# Side-chain swaps in a nanobody directed at ribosomal protein bS16

The target was bS16, a protein of the bacterial small ribosomal subunit.

Target sequence: MATKIRLARAGAKKKPFYQIIVADVRSRRDGRFIENVGTYDPNQNPAAVKFEEAKTLEWLGKGAQPTDTVKQILKKAGIWEKFVAKSV

Starting nanobody (VHH) sequence: QWQLVESGGGLVQAGGSLRLSCTASGFTVSTTDVGWYRQTAGNEREWVAFIYSDGLLTYADSVKGRFTISRDNAKNTVYLQMNSLKPEDTAVYYCAAVETSYAGGLRARVYWGQGTPVTVSS

In silico complex, binder last:
């Protein structure tokens, strides 16, 4: 199953808040998803990020493909670098 | 073939400084995600610092403010400047380069150097 890790918009118009979700690549952006692995709140300074780290690393290890935006968030959170360390 | 050679390790007193070098062949450091990891006996390799091809720099909390990663594209070399060294920084330091592929899902292949030992004495 081809999967992505992407942001799903939540919150009010002009005040974005995001869930970080794992979804099938065939799923619509506003449709079903497989799992929530965190939140991203860009309204805070610095922006607030919460990841369920173990779940996130597991999905990356299964080949889930983060969007460019999620990849940048993963790098700043140090999770991408942990995924790299576990790769062969 | 991608290869990485670390140098600059050694023995240094606490509070001292060292600069590690990672010279690459087979690829260009300016277009590749390259980082430093460290390892003590019986433990997994620990991320230290990363320089991404787009210029983003990331640091583990334990080294922020003390270590600086940089690159010299003319020498195809990535550096780790280590200041204010502590005994807990004692480890073998490894350079790593990441080759990612998205065909059939995300895969990362990591090329490691041989490591350069660093000992920080009290």
């Amino acid at each position: 199953m081809a999967t992505k890790i992407r942001l799903a918009r939540a919150g009010a118009k002009k005040k974005p808040f995001y869930q970080i979700i794992v979804a099938d690549v065939r799923s619509r952006r506003d449709g079903r998803f497989i799992e929530n692995v965190g939140t991203y709140d860009p309204n805070q300074n610095p922006a607030a990020v919460k990841f369920e780290e173990a779940k996130t690393l597991e999905w990356l290890g299964k080949g889930a493909q983060p969007t460019d935006t999620v990849k940048q968030i993963l790098k700043k959170a140090g999770i991408w670098e942990k995924f790299v360390a576990k790769s062969v | 073939q991608w290869q990485l050679v670390e140098s600059g390790g050694g023995l240094v007193q606490a509070g001292g400084s060292l600069r590690l070098s990672c010279t690459a062949s087979g690829f260009t450091v300016s277009t590749t995600d390259v980082g430093w990891y460290r390892q003590t006996a019986g433990n997994e390799r620990e991320w230290v610092a990363f320089i991404y091809s787009d210029g983003l720099l990331t640091y583990a909390d334990s080294v922020k403010g003390r270590f600086t990663i940089s690159r010299d594209n003319a020498k195809n070399t990535v550096y780790l400047q280590m200041n204010s060294l502590k005994p807990e920084d004692t480890a073998v330091y490894y350079c790593a380069a990441v080759e990612t592929s998205y065909a059939g899902g995300l895969r990362a292949r990591v090329y490691w150097g041989q490591g350069t030992p660093v000992t920080v004495s009290s």

The site lay toward the target's C-terminus. Its helical part included K71, Q72, K75, K76, E81 and the hydrophobic W80, F83 and V84, flanked by loop residues G63 to P66, S87 and V88. Numbering is sequential along each chain and follows no antibody scheme.

In the starting binder, CDR2 faced target Q72, K75 and E81, CDR3 reached from target G63 to V88, and framework residues Y37 and W47 added contacts around target E81. No binder was made or assayed, and all structures and binding effects were computed. Each mutant was compared with the parent sequence, meaning the best design at that point.

## 1. F50Y and R109L

The F50Y/R109L mutant was predicted to bind the target worse than the parent sequence. In CDR2, F50 had rested against target E81 and V84, whereas tyrosine kept only E81. CDR3 position 109 merely grazed target V88 with either side chain. Lost hydrophobic contact may have outweighed gains between binder T100 and target W80 and between binder Y102 and target Q65, but the swaps were not separated. Neither was kept.

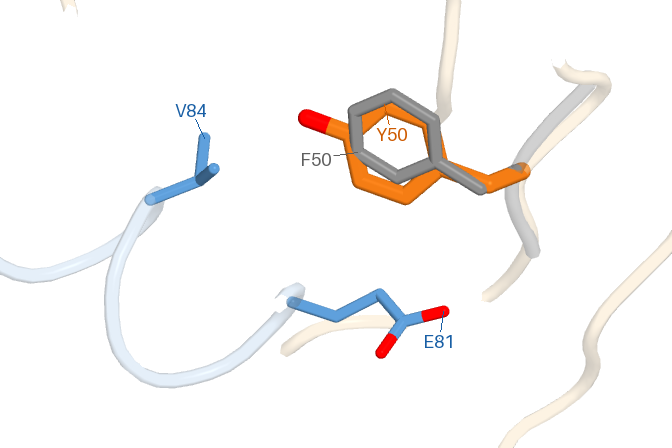
F50Y beside target E81 and V84, with the old side chain gray, the new one orange and target residues blue. In every panel, a dashed line is a polar contact in that particular model; only those that persist from model to model count as bonds in the text.

## 2. T58Y and A108Q

When T58Y and A108Q were assessed, the modelled binder outperformed the parent sequence. CDR2 position 58 traded a hydrogen bond to target E81 for packing against target K75 and K76, whose long methylene chains offer nonpolar surface. In CDR3, Q108 retained alanine's contact with target F83 and added a hydrogen bond to target S87. Either swap could have helped, and both were carried forward.

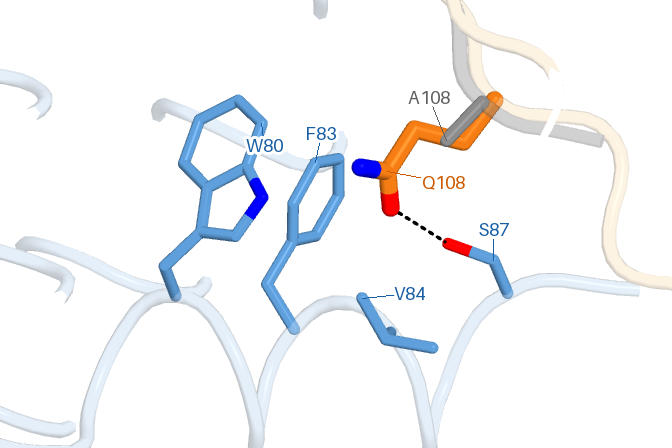
A108Q with target W80, F83, V84 and S87.

## 3. Y52V and L106K

Applied to the parent sequence, Y52V and L106K strongly disfavored predicted binding. In CDR2, Y52 had contacted target K75 and W80 and hydrogen-bonded to E81. In CDR3, L106 had bridged the target's G63 loop and its W80 and F83 rings. The mutant could not be placed reliably, so its contacts were unknown. Removing an aromatic ring or bringing charge onto a hydrophobic patch could each have been costly. Both swaps were dropped.

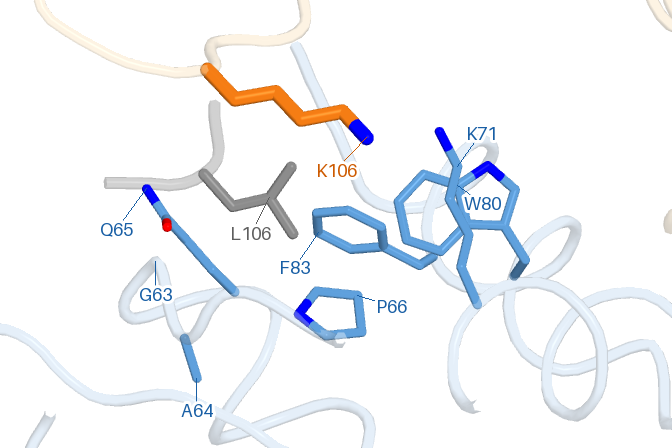
L106K laid onto the parent's pose, with target G63, Q65, W80 and F83.

## 4. Q108L

As a result of Q108L, predicted affinity increased. Glutamine had touched target F83 and hydrogen-bonded to S87, while leucine lay against target W80, F83 and V84 together. Covering this hydrophobic cluster appeared to be worth more than the hydrogen bond, even though binder L106 lost contact with target A64 and Q65. L108 entered the parent sequence.

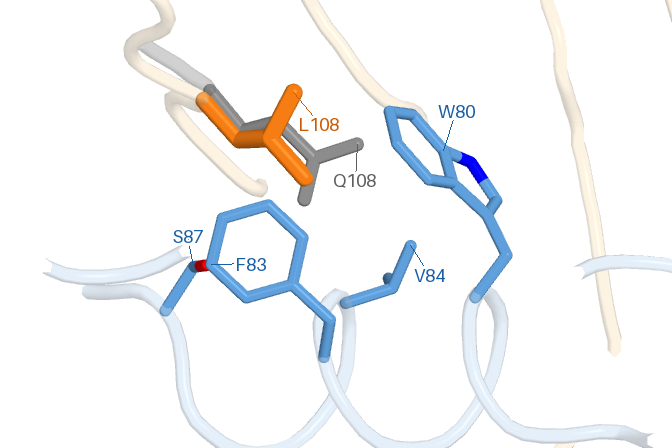
Q108L with target W80, F83, V84 and S87.

## 5. L108H and R109F

The computed effect of L108H and R109F was to weaken binding greatly. The more polar histidine hydrogen-bonded to target S87 but gave up W80, and F109 found no lasting partner. Binder Y37 and F50 also lost target V84, and binder W112 lost target A85, suggesting wider loosening of the interface. The parent sequence was retained.

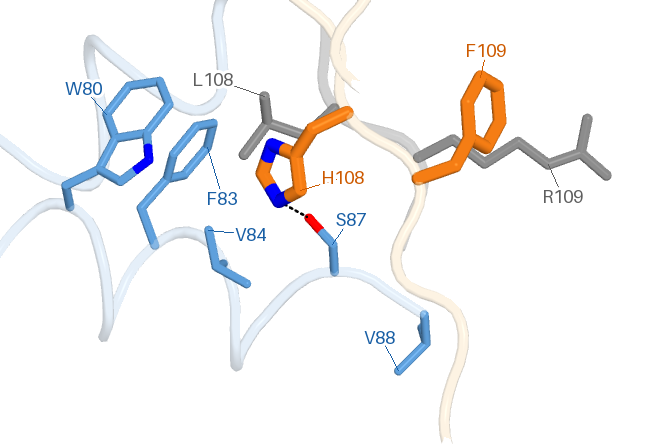
L108H and R109F with target W80, F83, V84, S87 and V88.

## 6. Y58S and L108I

The Y58S/L108I mutant was expected to bind worse than the parent sequence. Serine hydrogen-bonded to target E81, replacing tyrosine's packing on target K75 and K76 and the bond it had by then formed to Q72. Isoleucine, which branches nearer the backbone than leucine, kept target F83 and V84 but touched S87 instead of W80. Lost nonpolar contact at either position was a plausible cause, and the pair was discarded.

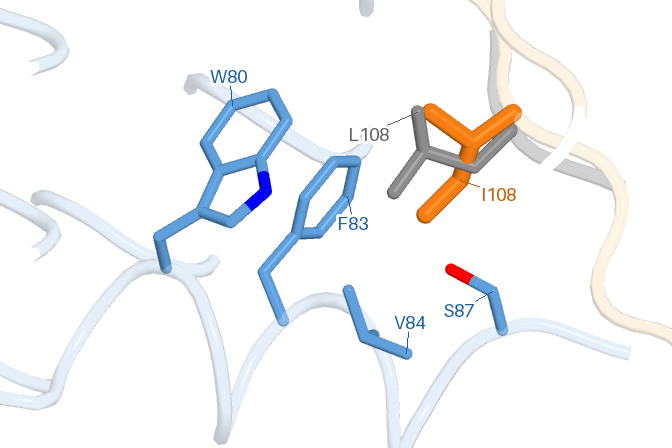
L108I with target W80, F83, V84 and S87.

## 7. Y58W and V110H

With Y58W and V110H, the modelled binder underperformed the parent sequence by a wide margin. W58 left target K75 and K76 for E81. In CDR3, H110 kept valine's contact with target V84, bonded to that residue's backbone and reached target S87. Binder D54 gained a salt bridge to target K75, but binder Y37 lost target E81 and V84, and binder W47 moved from target G78 to A85. The bulkier pair may have unsettled the framework contacts and was not kept.

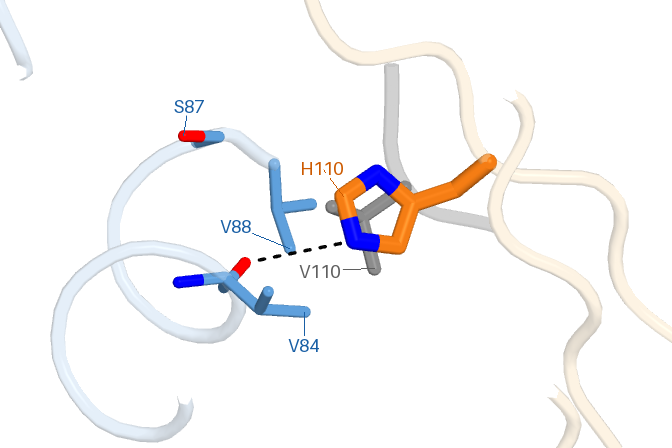
V110H with target V84, S87 and V88.

## 8. L106V and V110A

Introduced into the parent sequence, L106V and V110A disfavored computed binding. V106 preserved the main-chain hydrogen bond with target G63 but no longer reached target W80 or F83. A110 only brushed target V84, against which valine had packed. Both truncations removed hydrophobic contact, the likely cost, and neither was retained.

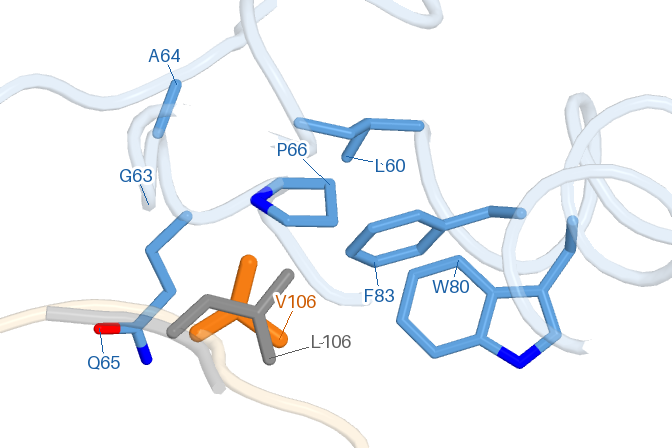
L106V with target G63, Q65, W80 and F83.

## 9. L56Q and Y58W

After L56Q and Y58W, predicted affinity held about level. In CDR2, L56 had scarcely met target Q72, and glutamine formed a hydrogen bond to it. W58 lost tyrosine's bond to that same residue but stayed against target K75 and K76. The two changes may have offset each other, and the parent sequence stood.

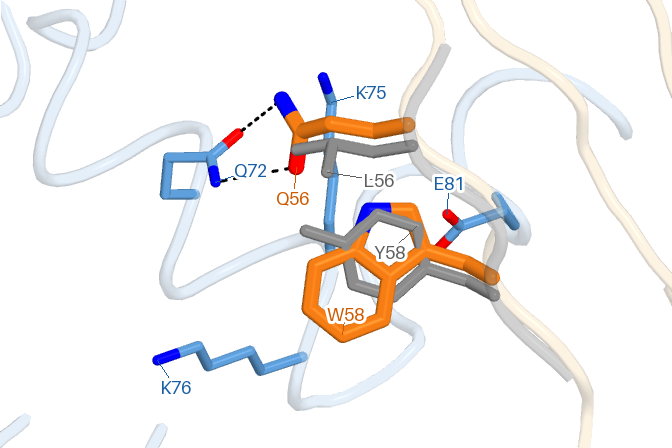
Y58W and L56Q with target Q72, K75, K76 and E81.

## 10. L106D and V110Y

What L106D and V110Y did to predicted binding was weaken it severely. L106 had covered target W80 and F83, and V110 had met target V84, but no dependable arrangement emerged for the mutant. Aspartate is short, charged and costly to bury against aromatic rings, which made it a suspect, although a contribution from Y110 could not be excluded. Both swaps were rejected.

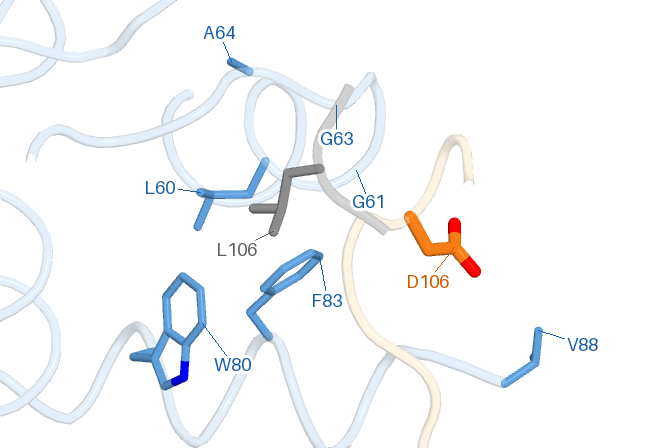
L106D laid onto the parent's pose, with target L60, G63, W80 and F83.

## 11. L108P

The L108P mutant was predicted to bind far worse. Of leucine's target partners W80, F83 and V84, proline kept only F83. Binder Y37 and F50 also lost target V84, and binder Y102 lost its packing on target Q65. Proline restricts the backbone and lacks an amide hydrogen, so it may have distorted CDR3 as well as uncovering the cluster. Leucine stayed.

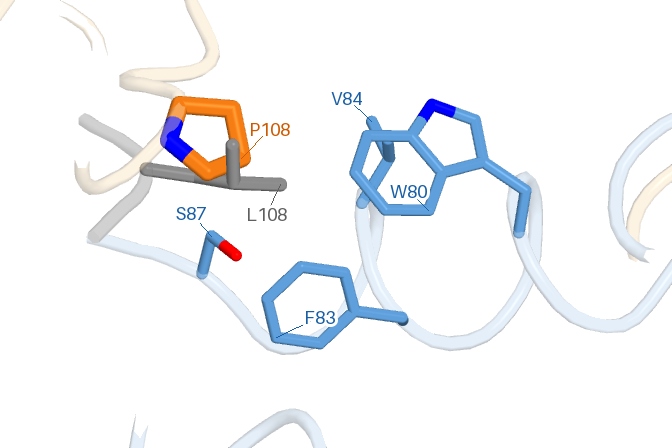
L108P with target W80, F83, V84 and S87.

## 12. R109S

When R109S was assessed, the modelled binder performed much like the parent sequence. Arginine and serine each made only glancing contact with target V88, suggesting that neither length nor positive charge mattered much here. The swap was not adopted.

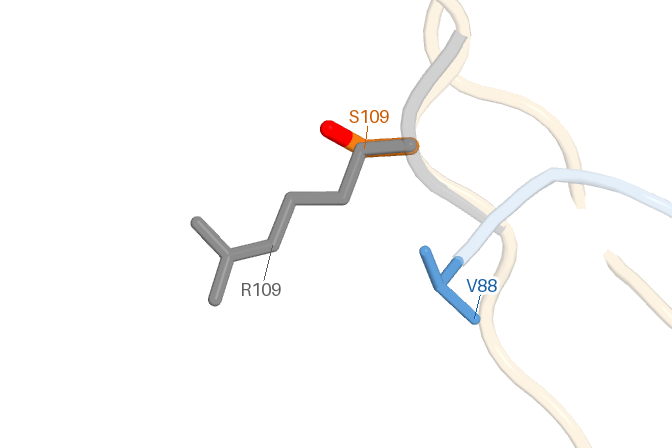
R109S with target V88.

## 13. T28S

Applied to the parent sequence, T28S was essentially neutral for predicted binding. This CDR1 position had no persistent contact with the target before or after, so losing a methyl group presumably left the interface alone. T28 remained.

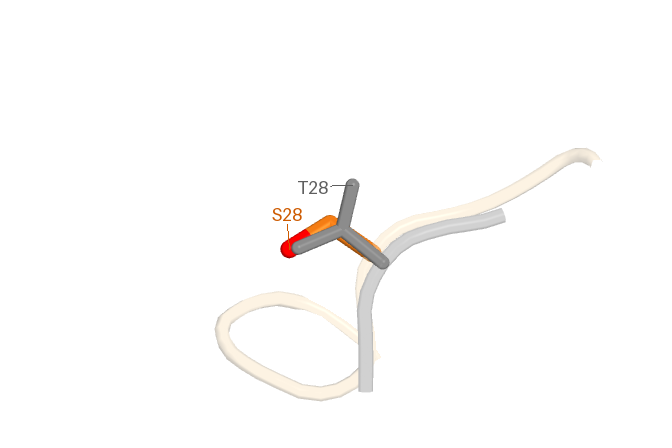
T28S, with no target residue near enough to draw.

## 14. Y52F and V110Y

Following Y52F and V110Y, computed affinity was about unchanged, although the binder shifted on the target. Without the hydroxyl, F52 lost the hydrogen bond to target E81 and lay against E81 and V84 instead of K75 and W80. Y110 exchanged packing on target V84 for a bond to its backbone. Binder Y37 lost its earlier contacts, but binder Y37, R45 and W47 bonded to the target backbone at K86, V88 and A85, respectively, perhaps compensating. The parent sequence was kept.

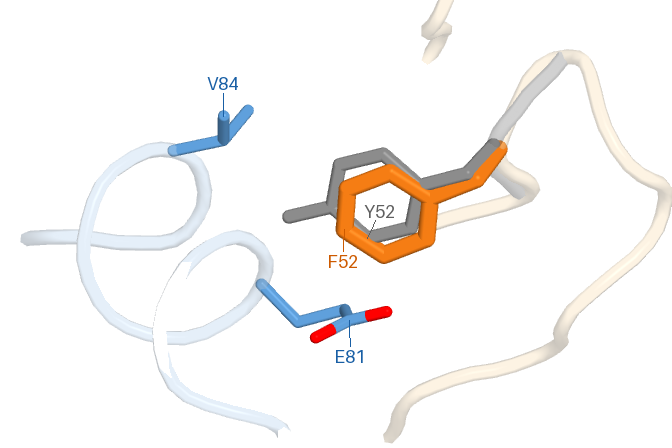
Y52F with target E81 and V84, the parent laid onto the new pose.

## 15. Y58I and V110T

The predicted effect of Y58I and V110T was to strengthen binding. I58 stayed against target K75 and K76 without tyrosine's bond to Q72. Threonine, close to valine in shape, kept the packing on target V84 and added a hydrogen bond to its backbone. Binder L56 and L106 also regained target K75 and Q65, respectively. The gain could not be assigned to either swap alone, and both were carried forward.

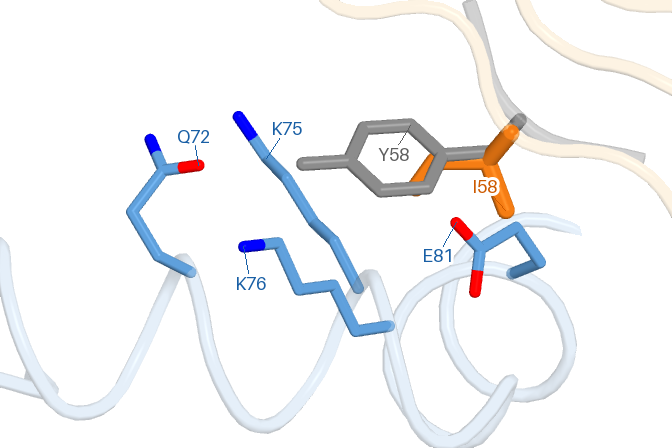
Y58I with target Q72, K75, K76 and E81.

## 16. L106T

The L106T mutant was computed to bind worse. Threonine kept the main-chain bond with target G63 and added one to the backbone of target A64, but lost leucine's packing on target G63, Q65, W80 and F83. Binder Y102 also slipped off target Q65. An extra hydrogen bond apparently could not replace that packing, and L106 was retained.

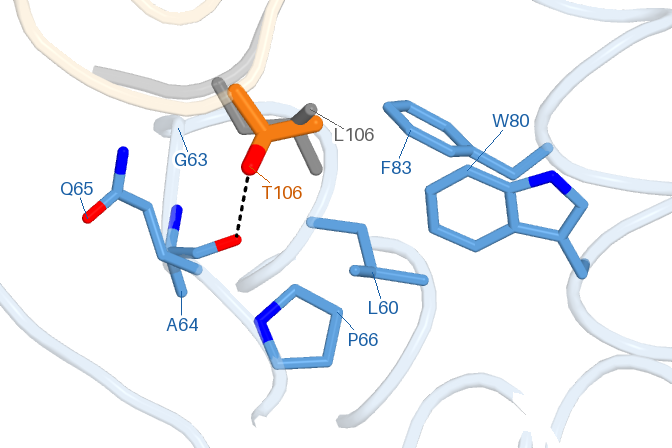
L106T with target G63, A64, Q65, W80 and F83.

## 17. L108M and T110L

With L108M and T110L, the modelled binder fell far short of the parent sequence. Methionine met target W80, F83 and V84, as leucine had. L110 touched target V84 and S87 but lacked threonine's hydrogen bond. Binder W112 lost target A85, while binder I58 gained target E81. These modest changes did not fully explain so large a decline. Neither swap was kept.

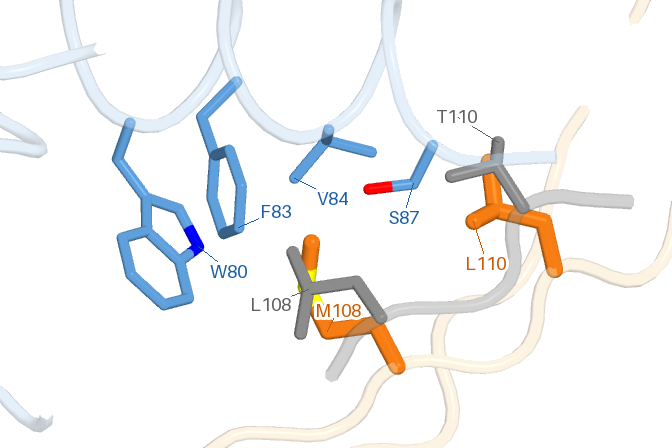
L108M and T110L with target W80, F83, V84 and S87.

## The resulting design and the target's preferences

Mutant 15 was the best design overall, differing from the start by T58I, A108L and V110T. Its interface was modelled with confidence, and its predicted binding was far better than that of the starting nanobody.

Final sequence: QWQLVESGGGLVQAGGSLRLSCTASGFTVSTTDVGWYRQTAGNEREWVAFIYSDGLLIYADSVKGRFTISRDNAKNTVYLQMNSLKPEDTAVYYCAAVETSYAGGLRLRTYWGQGTPVTVSS

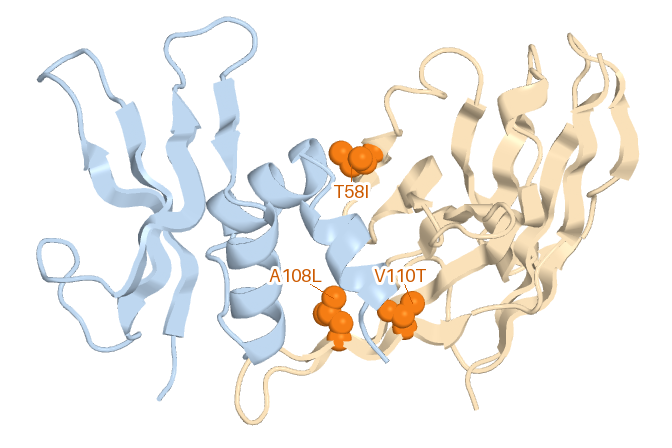
The final complex, with the target pale blue, the binder pale orange and side chains that differ from the start as orange spheres.

The predictions favored a binder that covered target W80, F83 and V84 with leucines at CDR3 positions 106 and 108. Single swaps at both positions indicated that this packing counted for more than an added hydrogen bond. They also favored, as a pair, isoleucine at binder 58 against target K75 and K76 and a compact threonine at binder 110 bonded to the backbone of target V84. Binder Y37, W47, F50 and Y52 supplied aromatic and polar contacts around target E81, while binder positions 28 and 109 tolerated serine.

The predictions argued against shorter, polar or charged residues at binder 106, against proline at 108, and against other side chains at 108 that missed target W80. Bulky residues at binder 110, examined only in pairs, accompanied large predicted losses except in one mutant whose pose shifted.